# Nanobody mutations at the surface of a DUF3293 protein

A tryptophan, set between glutamates and a proline in a loop, marks the site examined here on a DUF3293 domain-containing protein from an unclassified Massilia. All structures and outcomes came from prediction, and binding was never measured.

Target sequence: MDTAIPPETVAAYLAADFIVDADPSFVMHIGQRCDAIAALGASCCAFITACNPLGEPADAAINEQRQAAFAQTLTERGLTYRTGAGCDPKEEWPCEPSFLILDLPLAEAKTMGQTLKQNAIVWCGADLVPQLILLR

Starting nanobody: DVQLVESGGGLVQPGGSLRLSCAASESIFSSNVMAWYRQGPGEQRELVAVILNGGSTYYADSVKGRFTISRDNAKNMVYLLMSNLRPEDTAVYYCNRGSHGPWGQGTQVTVSS

This is the structural model for those sequences.
Amino acid sequence: MDTAIPPETVAAYLAADFIVDADPSFVMHIGQRCDAIAALGASCCAFITACNPLGEPADAAINEQRQAAFAQTLTERGLTYRTGAGCDPKEEWPCEPSFLILDLPLAEAKTMGQTLKQNAIVWCGADLVPQLILLR
Amino acid sequence: DVQLVESGGGLVQPGGSLRLSCAASESIFSSNVMAWYRQGPGEQRELVAVILNGGSTYYADSVKGRFTISRDNAKNMVYLLMSNLRPEDTAVYYCNRGSHGPWGQGTQVTVSS
Repeated sequence: MDTAIPPETVAAYLAADFIVDADPSFVMHIGQRCDAIAALGASCCAFITACNPLGEPADAAINEQRQAAFAQTLTERGLTYRTGAGCDPKEEWPCEPSFLILDLPLAEAKTMGQTLKQNAIVWCGADLVPQLILLR
Repeated sequence: DVQLVESGGGLVQPGGSLRLSCAASESIFSSNVMAWYRQGPGEQRELVAVILNGGSTYYADSVKGRFTISRDNAKNMVYLLMSNLRPEDTAVYYCNRGSHGPWGQGTQVTVSS
């Protein structure tokens, strides 16, 4: 794997639970079919955070400001989204606030994650299998 | 910065119950993620429970069915109701709003006969 992201960070992403605020709520896992996504009525979706650019820990208040600004951008673009969190229950990494963005094509999702200086995003197409997309 | 103060821990017998509280010094309405972690003696801190602002919850496998997380945004409180406690639940419990730190002092839970 040719990436600037540390191997342990990539491993943490692959093992993470991507929790989605929905009724009922559901969890996505990389590489595992997630039928609950189909109930959202979207053709694709992206799980993206504005928190902790480059994987560098930031204060909760700063990350909350980043998430609020990100949400405003999504609203201005007319995108529908759900709140979510990326969590690794086997590590001391705190849960990271995120959004599941509906109907965001892969190319646009990558650009959005790159603009937010993220190491990676999660994207899911019609096969309902979430994929880890490395941006560095 | 928002301060989070954990309380409600104590000594309890196996099978017992406790309710932990997390008091925030400011509003938690903007905190989309609130969580409880725990750290046992000589162990890494581990995730216990998560609650999103929309009400969705998530639990570690080791506590599913025994623990319930809740939040009261109007009171700036997060709770962890622990039932059917086991010796392996012995730990310092910490509240978190999706940040790497600093962590509070936590509240000690000791499950022992």

Numbering runs sequentially along each chain, not by an antibody scheme. All mutations were in the nanobody, and each mutant was built on and compared with the working design, the best up to that point.

## 1. Position 54

Changing glycine 54 to serine in CDR2 was expected to hurt. The glycine backbone had hydrogen-bonded to target Asp21, and serine also bonded to it. Nearby, binder Leu52 lost its packing against target Gly84, a possible source of the cost.

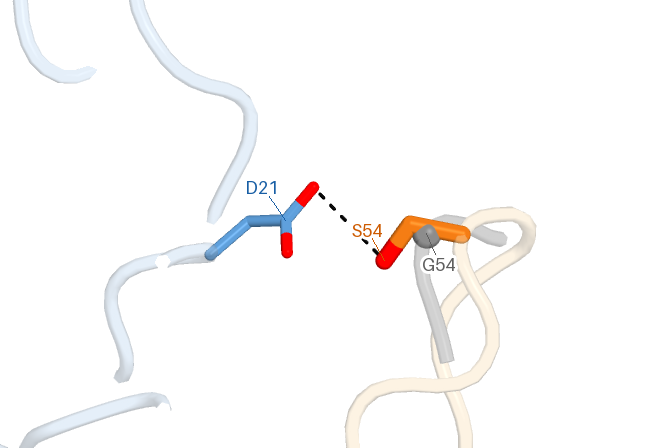
Glycine 54 to serine near Asp21, with the old residue gray, the new one orange and the target blue. In every panel, a dashed line is a polar contact in that particular model; the text goes by what most predictions agree on, which may be fewer bonds.

## 2. Positions 31, 52 and 100

Serine 31 to leucine (CDR1), leucine 52 to phenylalanine (CDR2) and histidine 100 to tyrosine (CDR3) together gave a large predicted loss. The original residues had, respectively, hydrogen-bonded to target Glu64, rested against Asp21 and Gly84, and contacted Pro57, Trp93 and Pro94. The mutant could not be placed reliably, leaving the cause unresolved.

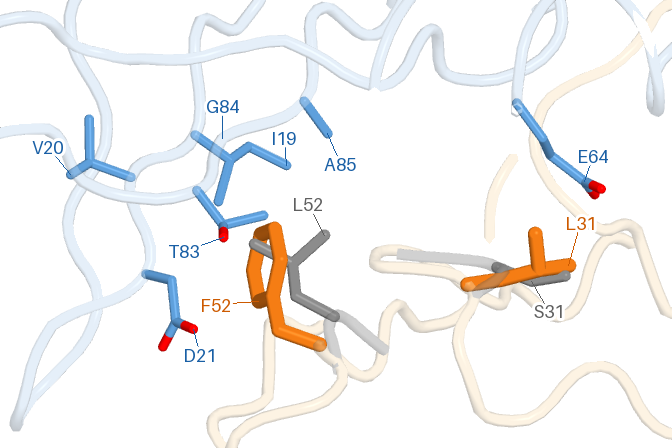
Leucine 52 to phenylalanine and serine 31 to leucine, with target residues including Ile19, Asp21, Glu64 and Gly84.

## 3. Positions 52, 56 and 99

With leucine 52 to phenylalanine and serine 56 to threonine in CDR2, plus serine 99 to alanine in CDR3, predicted binding was improved. The phenylalanine ring spread across target Ile19 to Asp21 and Thr83 to Ala85, a broader surface than leucine had covered. Threonine kept the hydrogen bond to Asp21 and leaned on Ser25.

Binder Ala99 traded target Ala60 for Cys51 and Asn63 and made a backbone-to-backbone hydrogen bond with Cys95. Framework Trp103 reached target Glu92 and Pro94, while binder His100 left Trp93 and Pro94. Closer packing may explain the gain, though no one mutation could be credited. All three entered the working design.

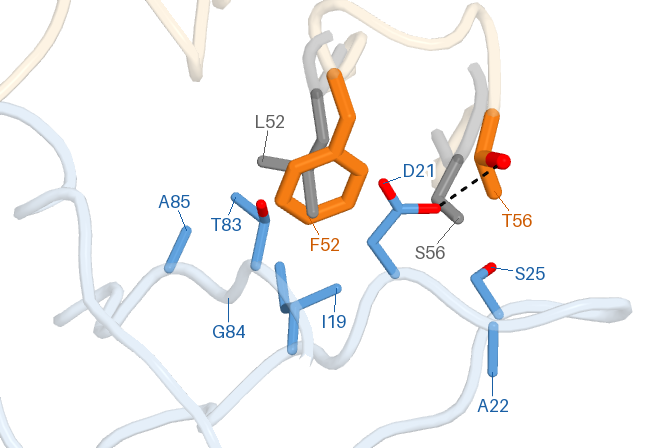
Leucine 52 to phenylalanine and serine 56 to threonine, with target residues including Ile19, Asp21, Ser25 and Gly84.

## 4. Position 31

The calculation disfavored serine 31 to aspartate. The hydrogen bond to target Glu64 gave way to a glancing contact, plausibly because the two carboxylates repelled each other. Binder Trp103 also lost its hold on target Glu92.

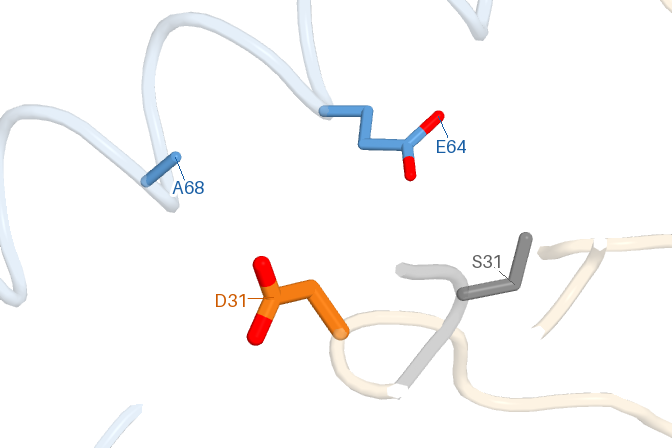
Serine 31 to aspartate near target Glu64 and Ala68, with the old binder overlaid on the new pose.

## 5. Position 54

Glycine 54 to serine, made this time beside Phe52 and Thr56, produced a predicted gain and was retained. In this background glycine had no stable target contact, so the serine's hydrogen bond to Asp21 was an addition. In mutant 1 it had merely replaced an existing bond, which may explain the opposite outcomes.

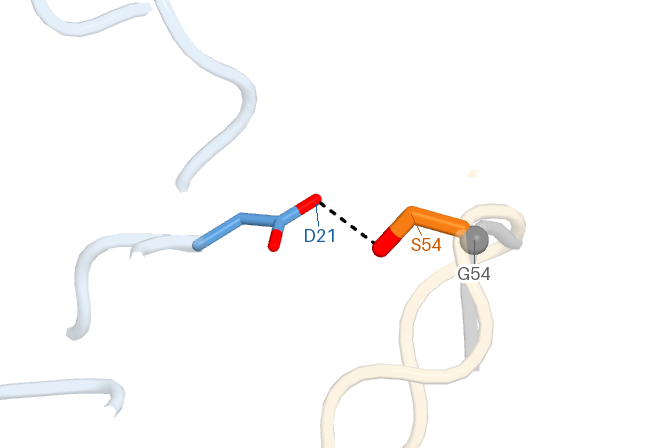
Glycine 54 to serine beside target Asp21.

## 6. Positions 56 and 98

The mutant carrying threonine 56 to valine and glycine 98 to histidine underperformed badly in silico. No dependable pose emerged. Valine lacks the hydroxyl suited to bonding with target Asp21, and histidine added bulk where the CDR3 glycine had skimmed Ala60, Pro94, Cys95 and Pro97. Either could have been responsible.

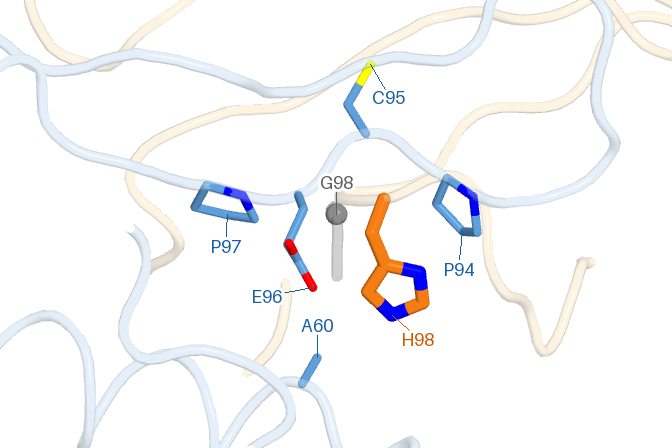
Glycine 98 to histidine, overlaid on the earlier pose, with target Ala60 and Pro94 to Pro97.

## 7. Positions 32 and 99

Predicted binding was sharply reduced by asparagine 32 to arginine in CDR1 with alanine 99 to leucine. Arginine lay against target Phe99, whereas asparagine had met Thr83. Leucine preserved the backbone bond to target Cys95 but lost alanine's packing on Cys51, Asn63 and Pro97. It may have been too large for that space, although its effect was not isolated.

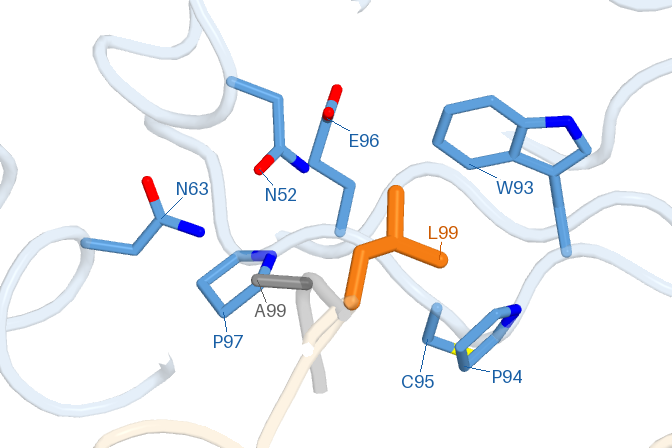
Alanine 99 to leucine among target Asn52, Asn63 and Trp93 to Pro97.

## 8. Positions 32, 58 and 100

Asparagine 32 to glutamine, tyrosine 58 to glutamate (CDR2) and histidine 100 to phenylalanine were strongly disfavored as a set. The model found no convincing placement. The tyrosine had covered target Ile19 and Val27, a nonpolar patch ill suited to a carboxylate. Disturbing the contacts of position 32 with target Thr83, or of position 100 with Pro57 and Trp93, could also have mattered.

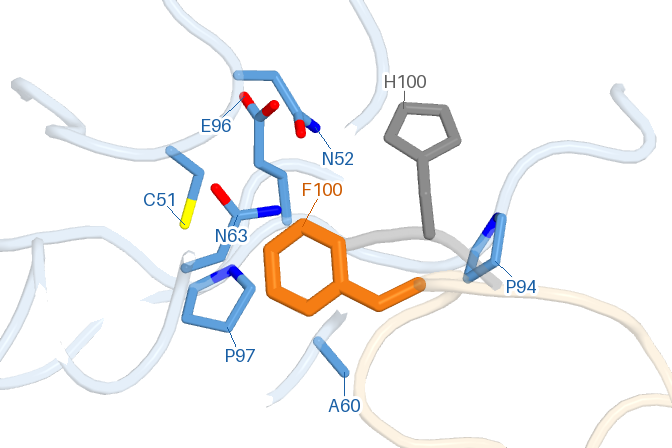
Histidine 100 to phenylalanine, overlaid on the earlier pose, with target residues including Asn52, Asn63 and Pro94.

## 9. Positions 29 and 101

Phenylalanine 29 to serine in CDR1 and glycine 101 to alanine in CDR3 were jointly expected to help, and both were carried forward. Neither residue at 29 engaged the target steadily, and alanine only grazed target Ala60 and Pro94. Framework Tyr37 gained target Glu91, while binder Phe52 lost Ala85. These small shifts did not clearly account for the gain.

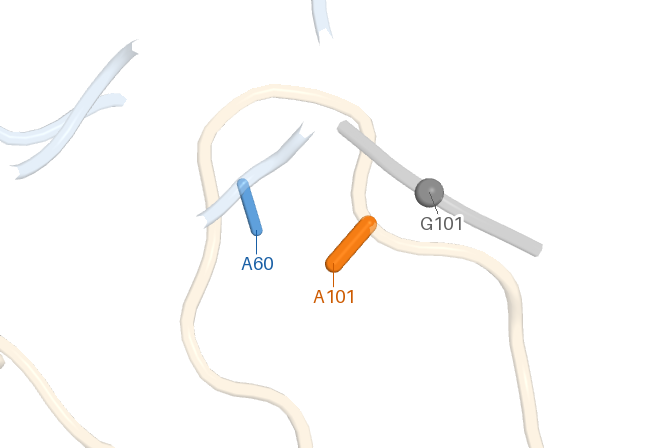
Glycine 101 to alanine near target Ala60.

## 10. Positions 31 and 100

Serine 31 to leucine with histidine 100 to asparagine left predicted binding essentially unchanged. Leucine packed against target Glu64, but the hydrogen bonds from binder positions 30 and 31 disappeared. Asparagine kept target Pro57, gave up Trp93 and bonded to the Ala58 backbone. Gains and losses may have cancelled, and the working design stayed as it was.

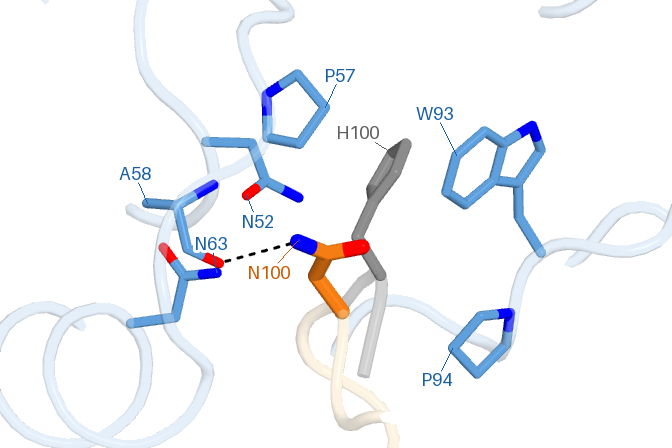
Histidine 100 to asparagine, with target residues including Pro57, Ala58 and Trp93.

## 11. Position 100

Histidine 100 to tyrosine alone made no appreciable difference in silico. The larger ring kept target Pro57 and Trp93 and also reached Asn52, so the site apparently had room for it without rewarding it. Histidine was kept.

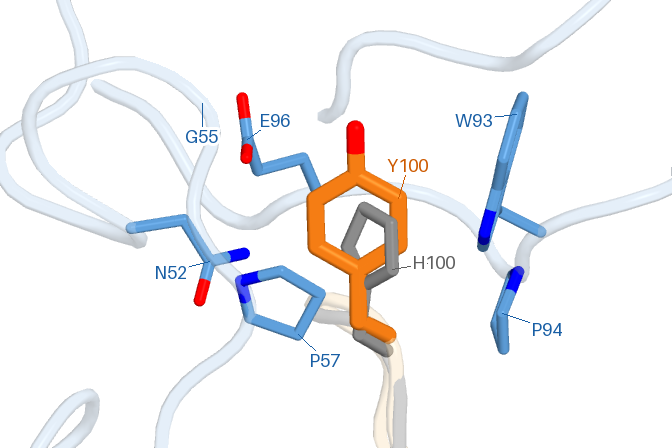
Histidine 100 to tyrosine, with target residues including Asn52, Pro57 and Trp93.

## 12. Positions 31 and 100

Pairing serine 31 to tyrosine with histidine 100 to tyrosine gave a predicted loss. Binder Tyr100 made the same contacts as in mutant 11, pointing to position 31 as the cause. That ring lay against target Glu64, and both CDR1 hydrogen bonds to it were lost, as was the packing of binder Arg97 on target Ala60. Since mutant 10 had tolerated losing those bonds, the ring's bulk probably contributed.

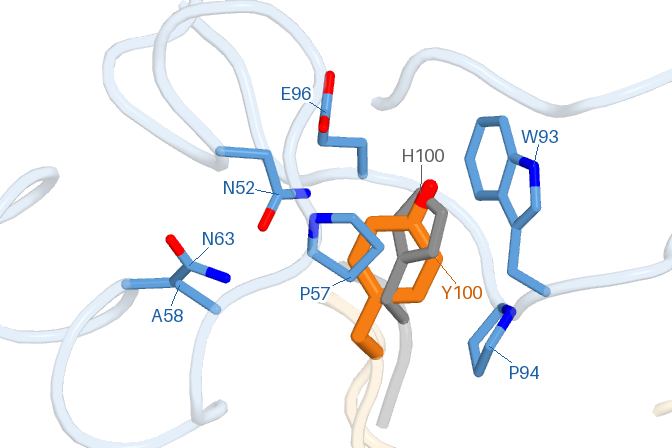
Histidine 100 to tyrosine, with target residues including Asn52, Pro57, Asn63 and Trp93.

## 13. Positions 31 and 54

Serine 31 to arginine together with serine 54 to asparagine was expected to hurt considerably. The serines had hydrogen-bonded to target Glu64 and Asp21, and without them the pose was uncertain. Both replacements can donate hydrogen bonds, and arginine complements an acid, so size or geometry may have been the obstacle.

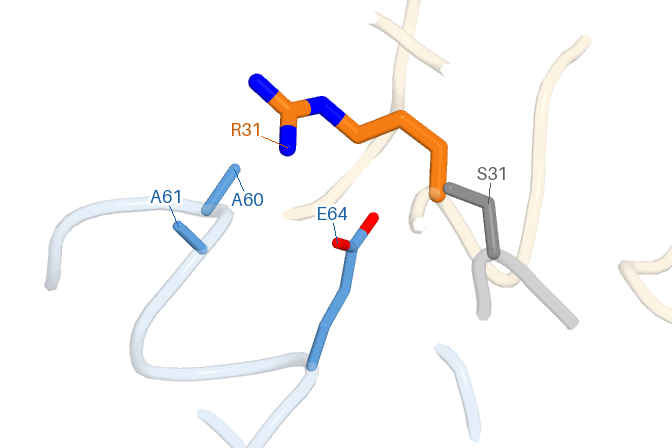
Serine 31 to arginine near target Ala60, Ala61 and Glu64.

## 14. Positions 52, 54 and 56

A large predicted loss followed phenylalanine 52 to leucine, serine 54 to aspartate and threonine 56 to serine. No reliable complex was obtained. All three positions had contacted target Asp21. Leucine and serine restored the starting residues and probably reduced packing, while aspartate likely set one negative charge against another.

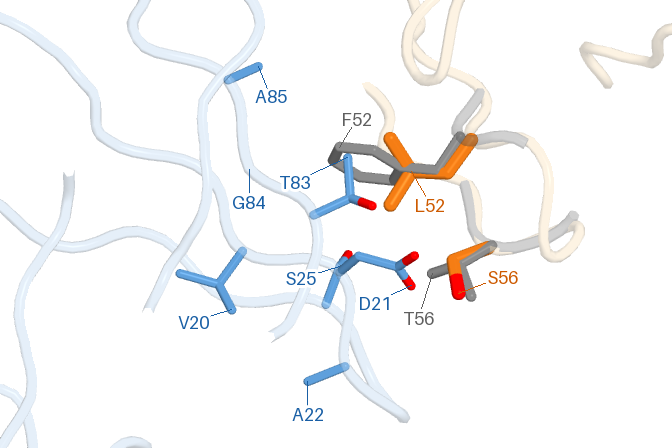
Phenylalanine 52 to leucine and threonine 56 to serine, overlaid on the earlier pose, with target residues including Asp21, Ser25 and Gly84.

## 15. Positions 30, 50 and 58

With serine 30 to isoleucine (CDR1), valine 50 to serine (CDR2) and tyrosine 58 to glycine, the nanobody fared far worse in silico. Its pose shifted: the Ile30 backbone bonded to target Gln131, and positions 50 and 58 merely brushed Val10 and Thr3. Removing the cover over target Ile19 and Val27, along with a hydroxyl for Glu64, may have undone the original arrangement.

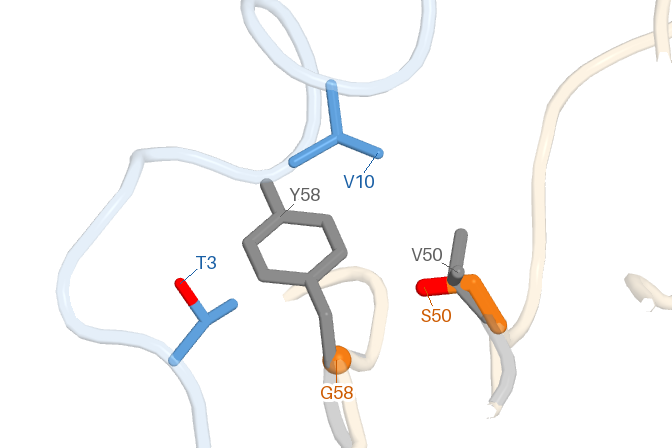
Tyrosine 58 to glycine and valine 50 to serine near target Thr3 and Val10, with the old binder overlaid on the new pose.

## 16. Positions 58 and 97

Tyrosine 58 to methionine combined with arginine 97 to lysine (CDR3) greatly reduced predicted binding. Methionine still met target Ile19 and Val27 and added Ser25 and Phe26, while lysine kept the Ala60 contact and the salt bridge to Glu64. Binder Tyr37 lost packing on target Glu91 and Cys95, and Phe52 on Val20. The contacts explained little of so large a drop.

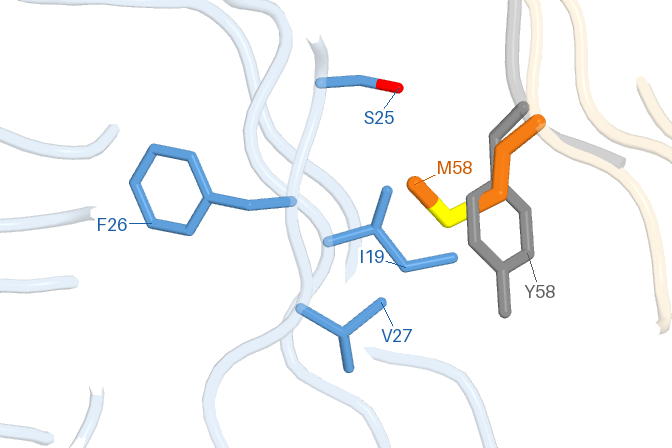
Tyrosine 58 to methionine, with target Ile19, Ser25, Phe26 and Val27.

## What the predictions favored

Mutant 9 was the best overall, with a confidently modelled interface and predicted binding far better than at the start. It carried the new residues Ser29, Phe52, Ser54, Thr56, Ala99 and Ala101.

Final nanobody: DVQLVESGGGLVQPGGSLRLSCAASESISSSNVMAWYRQGPGEQRELVAVIFNSGTTYYADSVKGRFTISRDNAKNMVYLLMSNLRPEDTAVYYCNRGAHAPWGQGTQVTVSS

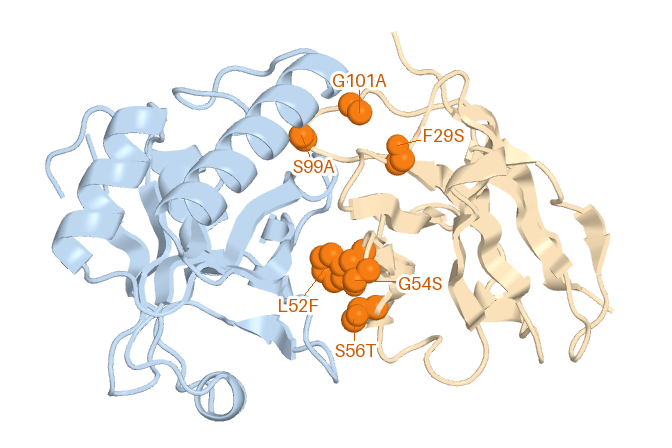
The final complex, with the target pale blue, the binder pale orange and the changed side chains as orange spheres.

In CDR2, the predictions favored aromatic residues at 52, over the target strands bearing Ile19 and Gly84, and at 58, over Ile19 and Val27. Small hydroxyl side chains at 54 and 56 served target Asp21, although Ser54 helped only in the later background. Target Glu64 was met by binder Ser30, Ser31 and Arg97.

Small residues at 98 and 99 suited the approach to target Cys95, a region also covered by the unmutated framework residues Tyr37, Leu47 and Trp103. Position 100, beside target Trp93, accepted histidine or tyrosine.

The calculations argued against acids facing target Glu64 or Asp21, tyrosine or arginine at 31, bulk at 98 or 99, and removal of the ring at 58. Apart from aspartate and tyrosine at 31, these cautions rested on combined mutations whose separate effects remained uncertain.